# Shaping a nanobody against CutA

The target is CutA, a bacterial divalent-cation tolerance protein. The site considered here spans helices, strands and loops, and mixes acidic side chains with aromatic and other nonpolar ones.

Target sequence: MRDAFWVYVTAENEAEAKLIAKTVVEERLAACANLLGGIQSIYWWEGKVCEGEEVALVLKTSNARKTELIDRIKQLHSYDCPCIVCLPIADGNPGFLSWIAAETS

The binder is a 121-residue nanobody (VHH), with binding loops CDR1, CDR2 and CDR3.

Starting sequence: QVQLQESGGGVVGPGGSLRLACAFSGRPFNKFKMAWFRQTPGEERDFVAAISNVTGLTSYGDFVEGRFTITRDNAKNTVNLQMNFLKPEDTADYYCAAIRIIMPSVFYIYWGQGTQVTVSS

Computed backbone of the complex, before any changes:
Amino acid sequence: MRDAFWVYVTAENEAEAKLIAKTVVEERLAACANLLGGIQSIYWWEGKVCEGEEVALVLKTSNARKTELIDRIKQLHSYDCPCIVCLPIADGNPGFLSWIAAETS
Amino acid sequence: QVQLQESGGGVVGPGGSLRLACAFSGRPFNKFKMAWFRQTPGEERDFVAAISNVTGLTSYGDFVEGRFTITRDNAKNTVNLQMNFLKPEDTADYYCAAIRIIMPSVFYIYWGQGTQVTVSS
Repeated sequence: MRDAFWVYVTAENEAEAKLIAKTVVEERLAACANLLGGIQSIYWWEGKVCEGEEVALVLKTSNARKTELIDRIKQLHSYDCPCIVCLPIADGNPGFLSWIAAETS
Repeated sequence: QVQLQESGGGVVGPGGSLRLACAFSGRPFNKFKMAWFRQTPGEERDFVAAISNVTGLTSYGDFVEGRFTITRDNAKNTVNLQMNFLKPEDTADYYCAAIRIIMPSVFYIYWGQGTQVTVSS
């Protein structure tokens, strides 16, 4: 299992996404962040299909920081139940993967 | 339970200023986006201003035209609306609202009782 994680997050708007991204990178909880722009979300809530507009972002972090990163994003996030999901990075450019670990140590 | 108490309404001449305050209690204030709405008789409530609990970023209804400023004080659990250059069209009941966002487009709103602002010559 690789020690790097791709973390997908959705946020209310660009300002929130940018605040989350800058904060967690500055705090070394993520090595980098990519703001992907606006998305349309379709989801179930209380027995109904709902639609909303959000902004998506991706963070790259190490296994060592993953749990703390999730907790920090929850603190910074405007939603009670934000989308924060981690995907292990199975493979990639070794230099980049090593850099993720180095910047989140 | 969430409780909201507005104050600061009153009567003022055109071009004057008022400062509304809203005291929040009952739940952790830092979990709530705060907003002001206004309503004239027979109409739906109009959005006036909002301030994020997370970012502190503000938004305003188009009719505000830079005349109002929303602020929040997390130490005092208050939100304020500074209203300058008031016009007769600003006459309304002003309501404080506390908003807890669960997911996109899913939120709970708690309303205060309102405070009257009257702008007359």

Residues are numbered sequentially along each chain, not by an antibody scheme. All structures and binding effects here come from computation, not measurement. Each variant adds one binder mutation to the current lead, the best design so far, and is compared with it.

## 1. V106->S

Problem: After V106->S in CDR3, does the binder bind CutA more or less avidly?

Solution: Apparently neither; predicted binding looks unchanged. Valine rests against target W45. Serine keeps that contact and adds a hydrogen bond to target Y43, which may only repay the cost of taking its hydroxyl out of water. The starting design remains the current lead.

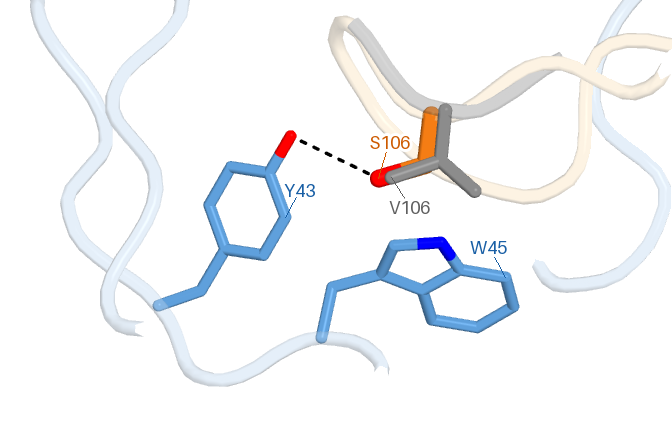
V106->S beside target Y43 and W45, with the old side chain gray, the new one orange and target residues blue. The close-ups each come from a single predicted structure, whose polar contacts are dashed; the text counts only contacts that most of the models share.

## 2. Y108->H

Problem: Is there any binding benefit from Y108->H in CDR3?

Solution: No benefit and no harm are predicted. Tyrosine only grazes target E46, and histidine finds no lasting partner, so there seems little to lose. Tyrosine stays.

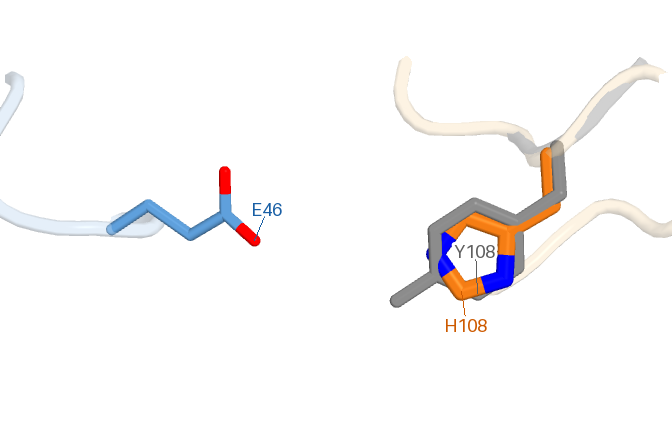
Y108->H with target E46.

## 3. P104->A

Problem: Does P104->A in CDR3 leave binding unchanged?

Solution: Yes, essentially unchanged in the model. Proline lies against target Y43, E54 and Y79, and its backbone hydrogen-bonds to Y43. Alanine loses that bond and the Y79 contact, but the backbone of binder S105 now bonds to target Y43, perhaps compensating. The mutation is set aside.

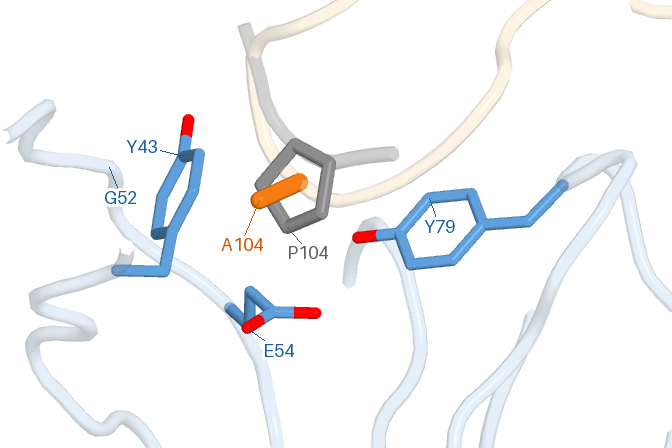
P104->A among target Y43, G52, E54 and Y79.

## 4. L57->M

Problem: Does L57->M in CDR2 improve binding, or is it a liability?

Solution: Neither; it is predicted to be neutral. Leucine just brushes A15 on a target helix, while methionine settles against it. Fuller contact with a lone methyl group is probably worth little. Leucine stays.

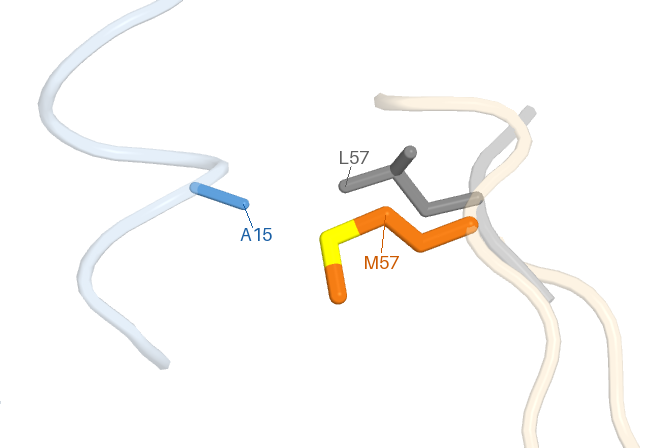
L57->M next to target A15.

## 5. I102->H

Problem: Is I102->H in CDR3 likely to strengthen binding?

Solution: No, it is expected to be neutral. Both residues touch target W45 and D80 and form a backbone hydrogen bond with C81, so the ring seems an adequate substitute. Histidine adds a backbone bond with target D80, while binder M103 loses contact with target Y43. Isoleucine stays.

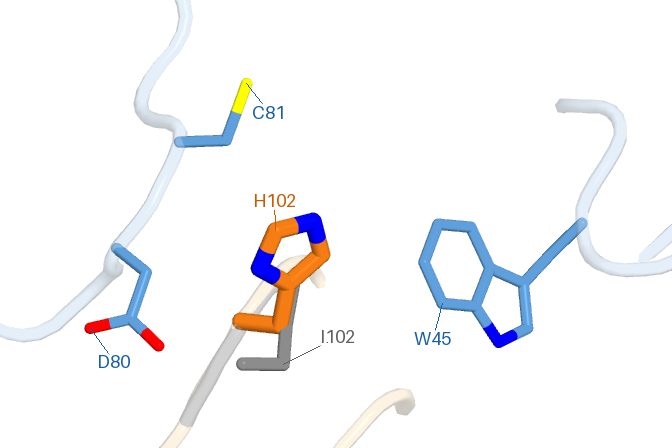
I102->H with target W45, D80 and C81.

## 6. P104->M

Problem: After P104->M in CDR3, does the binder hold CutA more or less avidly?

Solution: More avidly, the prediction suggests. Methionine keeps proline's contacts with target Y43 and E54 but no longer packs against Y79, and its backbone hydrogen bond goes to Y79 instead of Y43.

The neighbors shift too. Binder M103 trades target Y43 for C81, binder I102 stops packing against target D80, and binder S105 loses its bond to the backbone of target E51. Since alanine is neutral, removing proline's rigidity is not enough; the longer side chain may help the loop settle differently. This variant becomes the current lead.

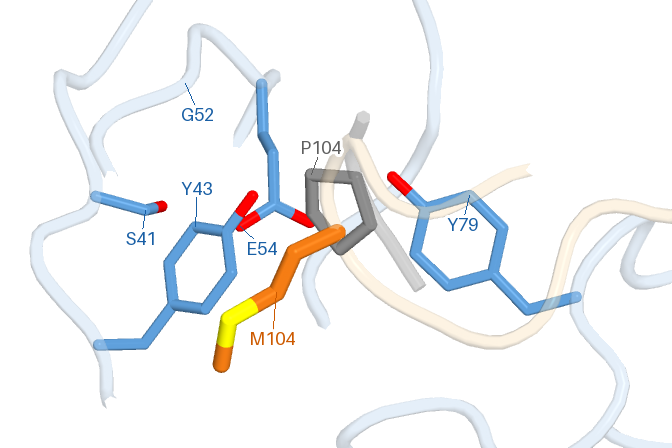
P104->M among target S41, Y43, G52, E54 and Y79.

## 7. I101->F

Problem: Does any binding benefit come from I101->F in CDR3?

Solution: The model shows no benefit and no harm. Phenylalanine retains isoleucine's contact with target Y79 and backbone bond with D80, and also reaches E12 and S78. Binder S105 gains a hydrogen bond to target Y43, but binder M104 loses target E54. These changes may cancel, and the current lead stands.

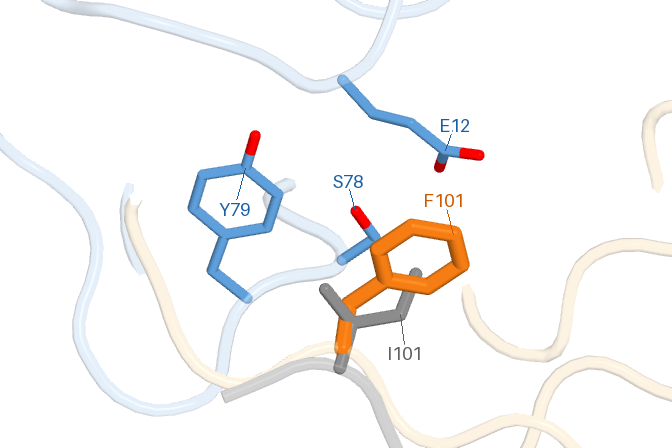
I101->F with target E12, S78 and Y79.

## 8. R100->H

Problem: Does R100->H in CDR3 leave binding unchanged?

Solution: Yes, computed binding is about the same. Histidine still lies against target D80 but gives up arginine's salt bridge to it. Binder K31 pairs with that aspartate instead, which may cover the loss. Arginine stays.

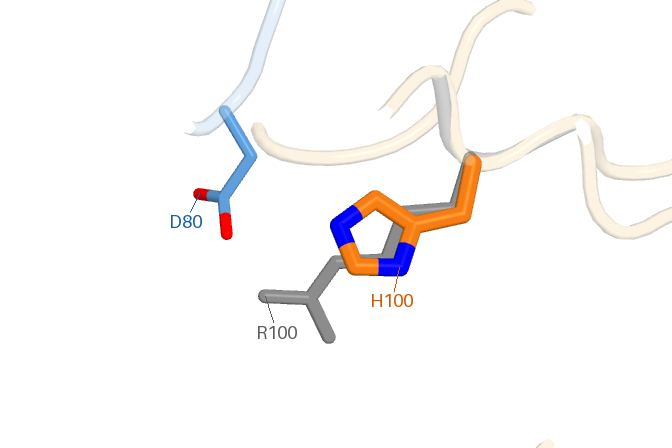
R100->H beside target D80.

## 9. K33->Y

Problem: Does K33->Y in CDR1 improve binding, or is it a liability?

Solution: It is a severe predicted liability. Lysine forms a salt bridge with target E12, and with tyrosine the binder can no longer be placed reliably on CutA. A bulky, neutral ring presumably cannot replace that charge pair. Lysine stays.

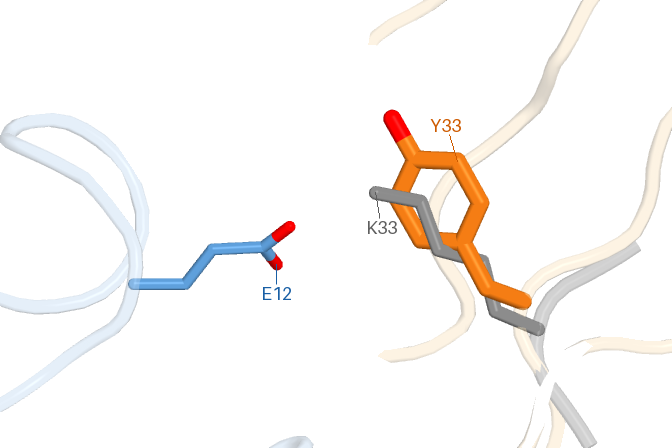
K33->Y with target E12.

## 10. M103->Q

Problem: Is M103->Q in CDR3 likely to strengthen binding?

Solution: No, it is predicted to weaken it. Methionine nestles against target W45 and C81, whereas glutamine keeps only W45. The two are similar in length, so the polar amide probably suits this nonpolar patch less well. Methionine stays.

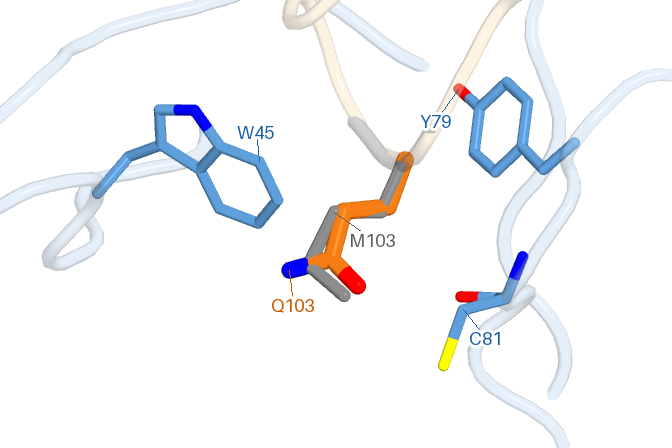
M103->Q among target W45, Y79 and C81.

## 11. L57->S

Problem: After L57->S in CDR2, does the nanobody bind more or less avidly?

Solution: Less avidly, by the model's estimate. In the current lead, leucine covers target A15 and L19. Serine holds neither, and a new contact between binder T55 and target A15 does not make up for it. As methionine is tolerated, this helix seems to prefer a sizable nonpolar partner. Leucine stays.

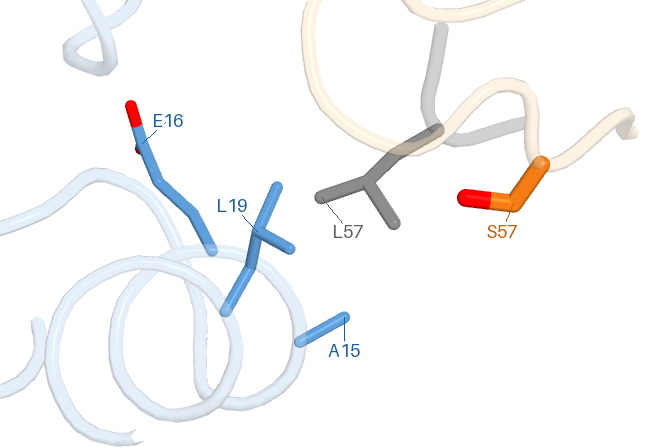
L57->S near target A15, E16 and L19.

## 12. K33->F

Problem: Is there any binding benefit from K33->F in CDR1?

Solution: None; it is predicted to be a major liability. Phenylalanine cannot form the salt bridge to target E12, and no trustworthy arrangement of the complex emerges. The match with tyrosine points to lost charge or added bulk, though these variants cannot separate the two. Lysine stays.

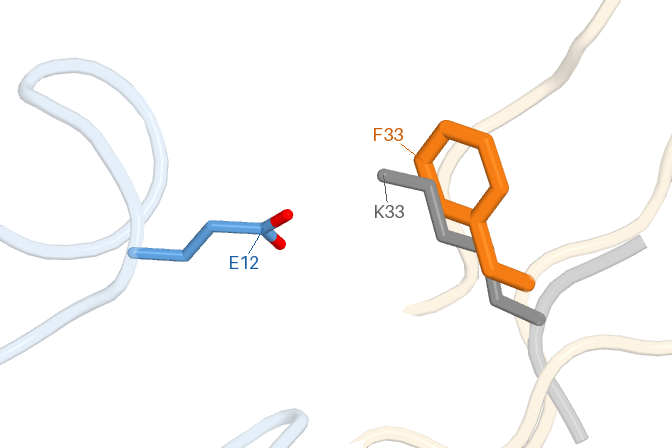
K33->F with target E12.

## 13. I101->L

Problem: Does I101->L in CDR3 leave binding unchanged?

Solution: No, predicted binding goes up. Leucine preserves the contact with target Y79 and the backbone bond with D80 while extending to E12 and S78. Binder S105 also meets target G52.

Phenylalanine touches the same target residues without benefit, so those contacts alone do not explain the gain. Leucine's smaller, more flexible shape may simply fit better. This variant becomes the current lead.

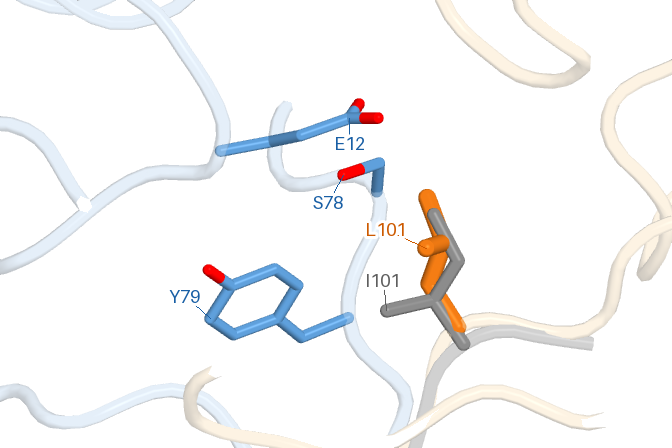
I101->L with target E12, S78 and Y79.

## 14. L101->N

Problem: Does L101->N in CDR3 improve binding, or is it a liability?

Solution: It is a liability in the model. Asparagine keeps the contact with target Y79 and the backbone bond with D80, but exchanges packing against E12 and S78 for a hydrogen bond to E12. At similar size, nonpolar surface seems worth more here than a polar bond. Leucine stays.

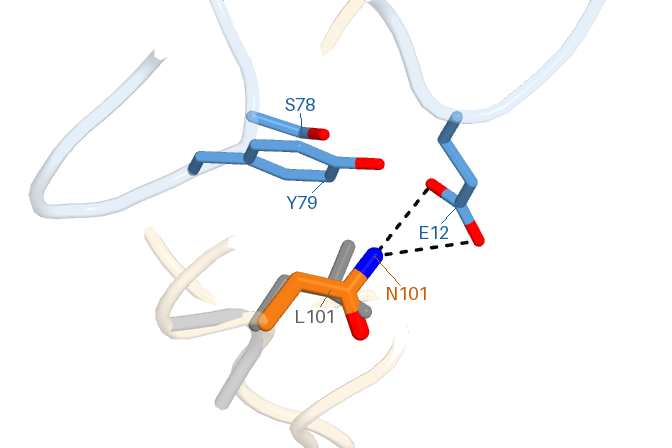
L101->N with target E12, S78 and Y79.

## 15. K31->R

Problem: Is K31->R in CDR1 likely to strengthen binding?

Solution: No, the expected effect is neutral. Lysine has no stable target contact in the current lead, while arginine forms a salt bridge with target D80. Binder R100 already pairs with that aspartate, so another positive charge may be redundant. Lysine stays.

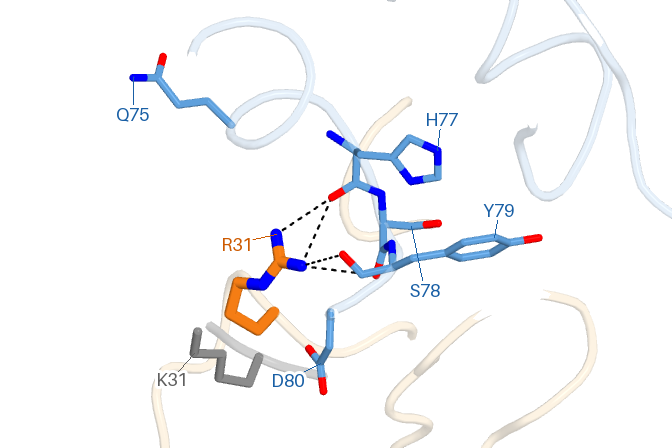
K31->R near target Q75, H77, S78, Y79 and D80.

## 16. I102->V

Problem: After I102->V in CDR3, is CutA bound more or less avidly?

Solution: Apparently neither; modelled binding holds about steady. Valine, one carbon smaller, keeps the contact with target W45 and the backbone bonds with D80 and C81. The extra carbon seems dispensable, but with no gain, isoleucine stays.

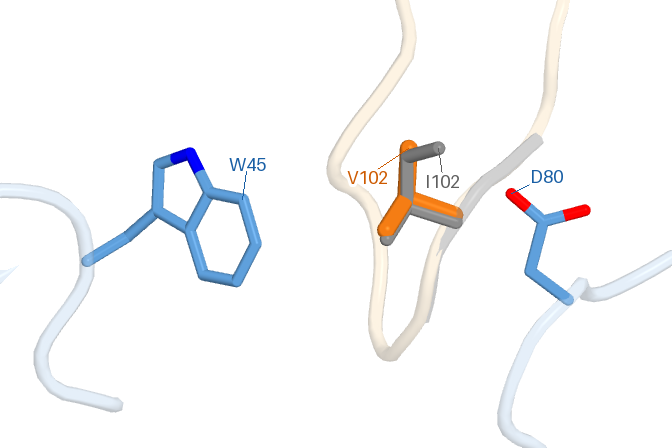
I102->V with target W45 and D80.

## 17. M103->E

Problem: Does M103->E in CDR3 bring any binding benefit?

Solution: None; predicted binding falls sharply. Methionine sits against target W45 and C81, but glutamate leaves the binder's placement uncertain. It fares worse than glutamine, plausibly because a negative charge is costly to bury and is repelled by this acidic site. Methionine stays.

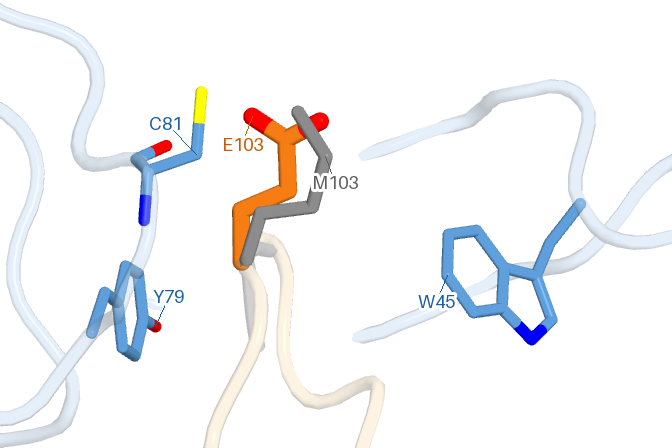
M103->E among target W45, Y79 and C81.

## 18. I102->N

Problem: Does I102->N in CDR3 leave binding unchanged?

Solution: No, computed binding goes down steeply. Isoleucine leans on target W45 while its backbone bonds with D80 and C81; asparagine yields no dependable complex. Valine and histidine are both tolerated, so the tryptophan may need a hydrocarbon or ring surface that a small amide lacks. Isoleucine stays.

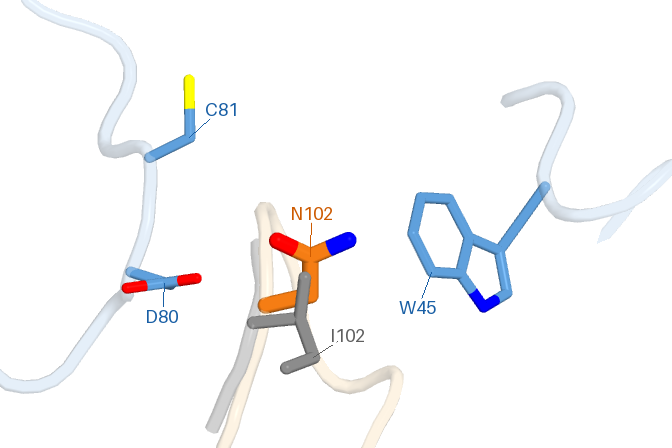
I102->N with target W45, D80 and C81.

## 19. N53->H

Problem: Does N53->H in CDR2 improve binding, or is it a liability?

Solution: It improves predicted binding. Asparagine only skims target S78, whereas histidine presses against it and hydrogen-bonds to its backbone. The larger ring probably closes a gap while supplying a polar partner. Elsewhere, binder Y108 gains a hydrogen bond to target W45, and binder L57 loses target L19. This variant becomes the current lead.

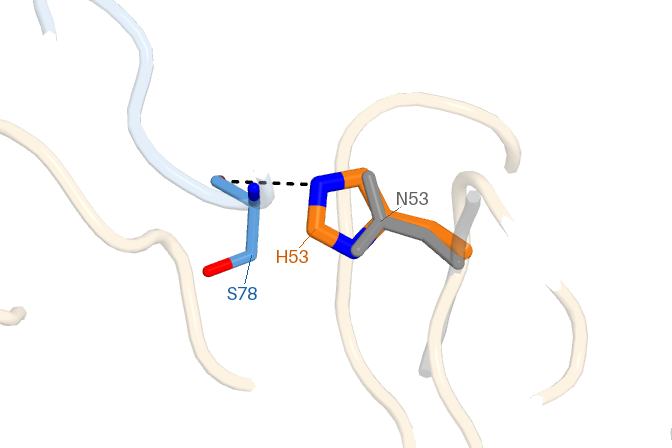
N53->H beside target S78.

## What CutA wants from a binder

The best design carries P104->M, I101->L and N53->H. It is predicted to bind far better than the start, though confidence in its modelled interface is only moderate.

Final sequence: QVQLQESGGGVVGPGGSLRLACAFSGRPFNKFKMAWFRQTPGEERDFVAAISHVTGLTSYGDFVEGRFTITRDNAKNTVNLQMNFLKPEDTADYYCAAIRLIMMSVFYIYWGQGTQVTVSS

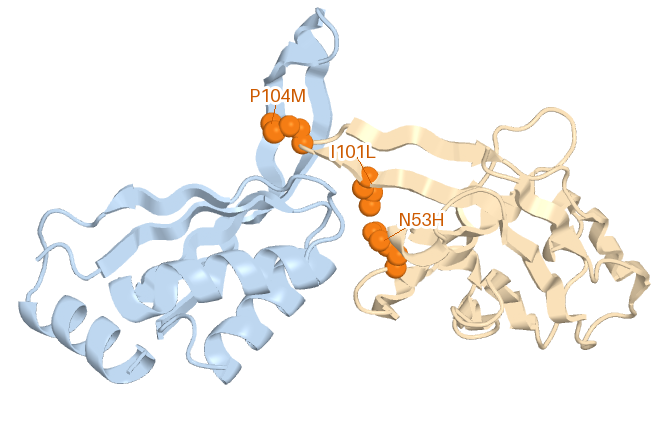
The whole final complex, with CutA pale blue, the binder pale orange and the side chains that differ from the start as orange spheres.

The predictions favor an interface centered on CDR3, where the backbone of binder residues 101 and 102 pairs with target D80 and C81. Leucine does best of those tried at 101, against target E12, S78 and Y79. Position 102 accepts isoleucine, valine or histidine against target W45. Methionine is favored both at 103, on target W45 and C81, and at 104, on target Y43.

Around this core, the predictions favor lysine at binder position 33 to pair with target E12, histidine at 53 to reach target S78, and leucine or methionine at 57 against target A15. Binder positions 31, 100, 106 and 108 each tolerate the one substitution tried, and an added hydrogen bond or salt bridge does not by itself promise a gain.

The predictions weigh most heavily against aromatic replacements for binder K33, a negative charge at 103 and asparagine at 102. They also disfavor trading nonpolar side chains for polar ones at 57, 101 and 103.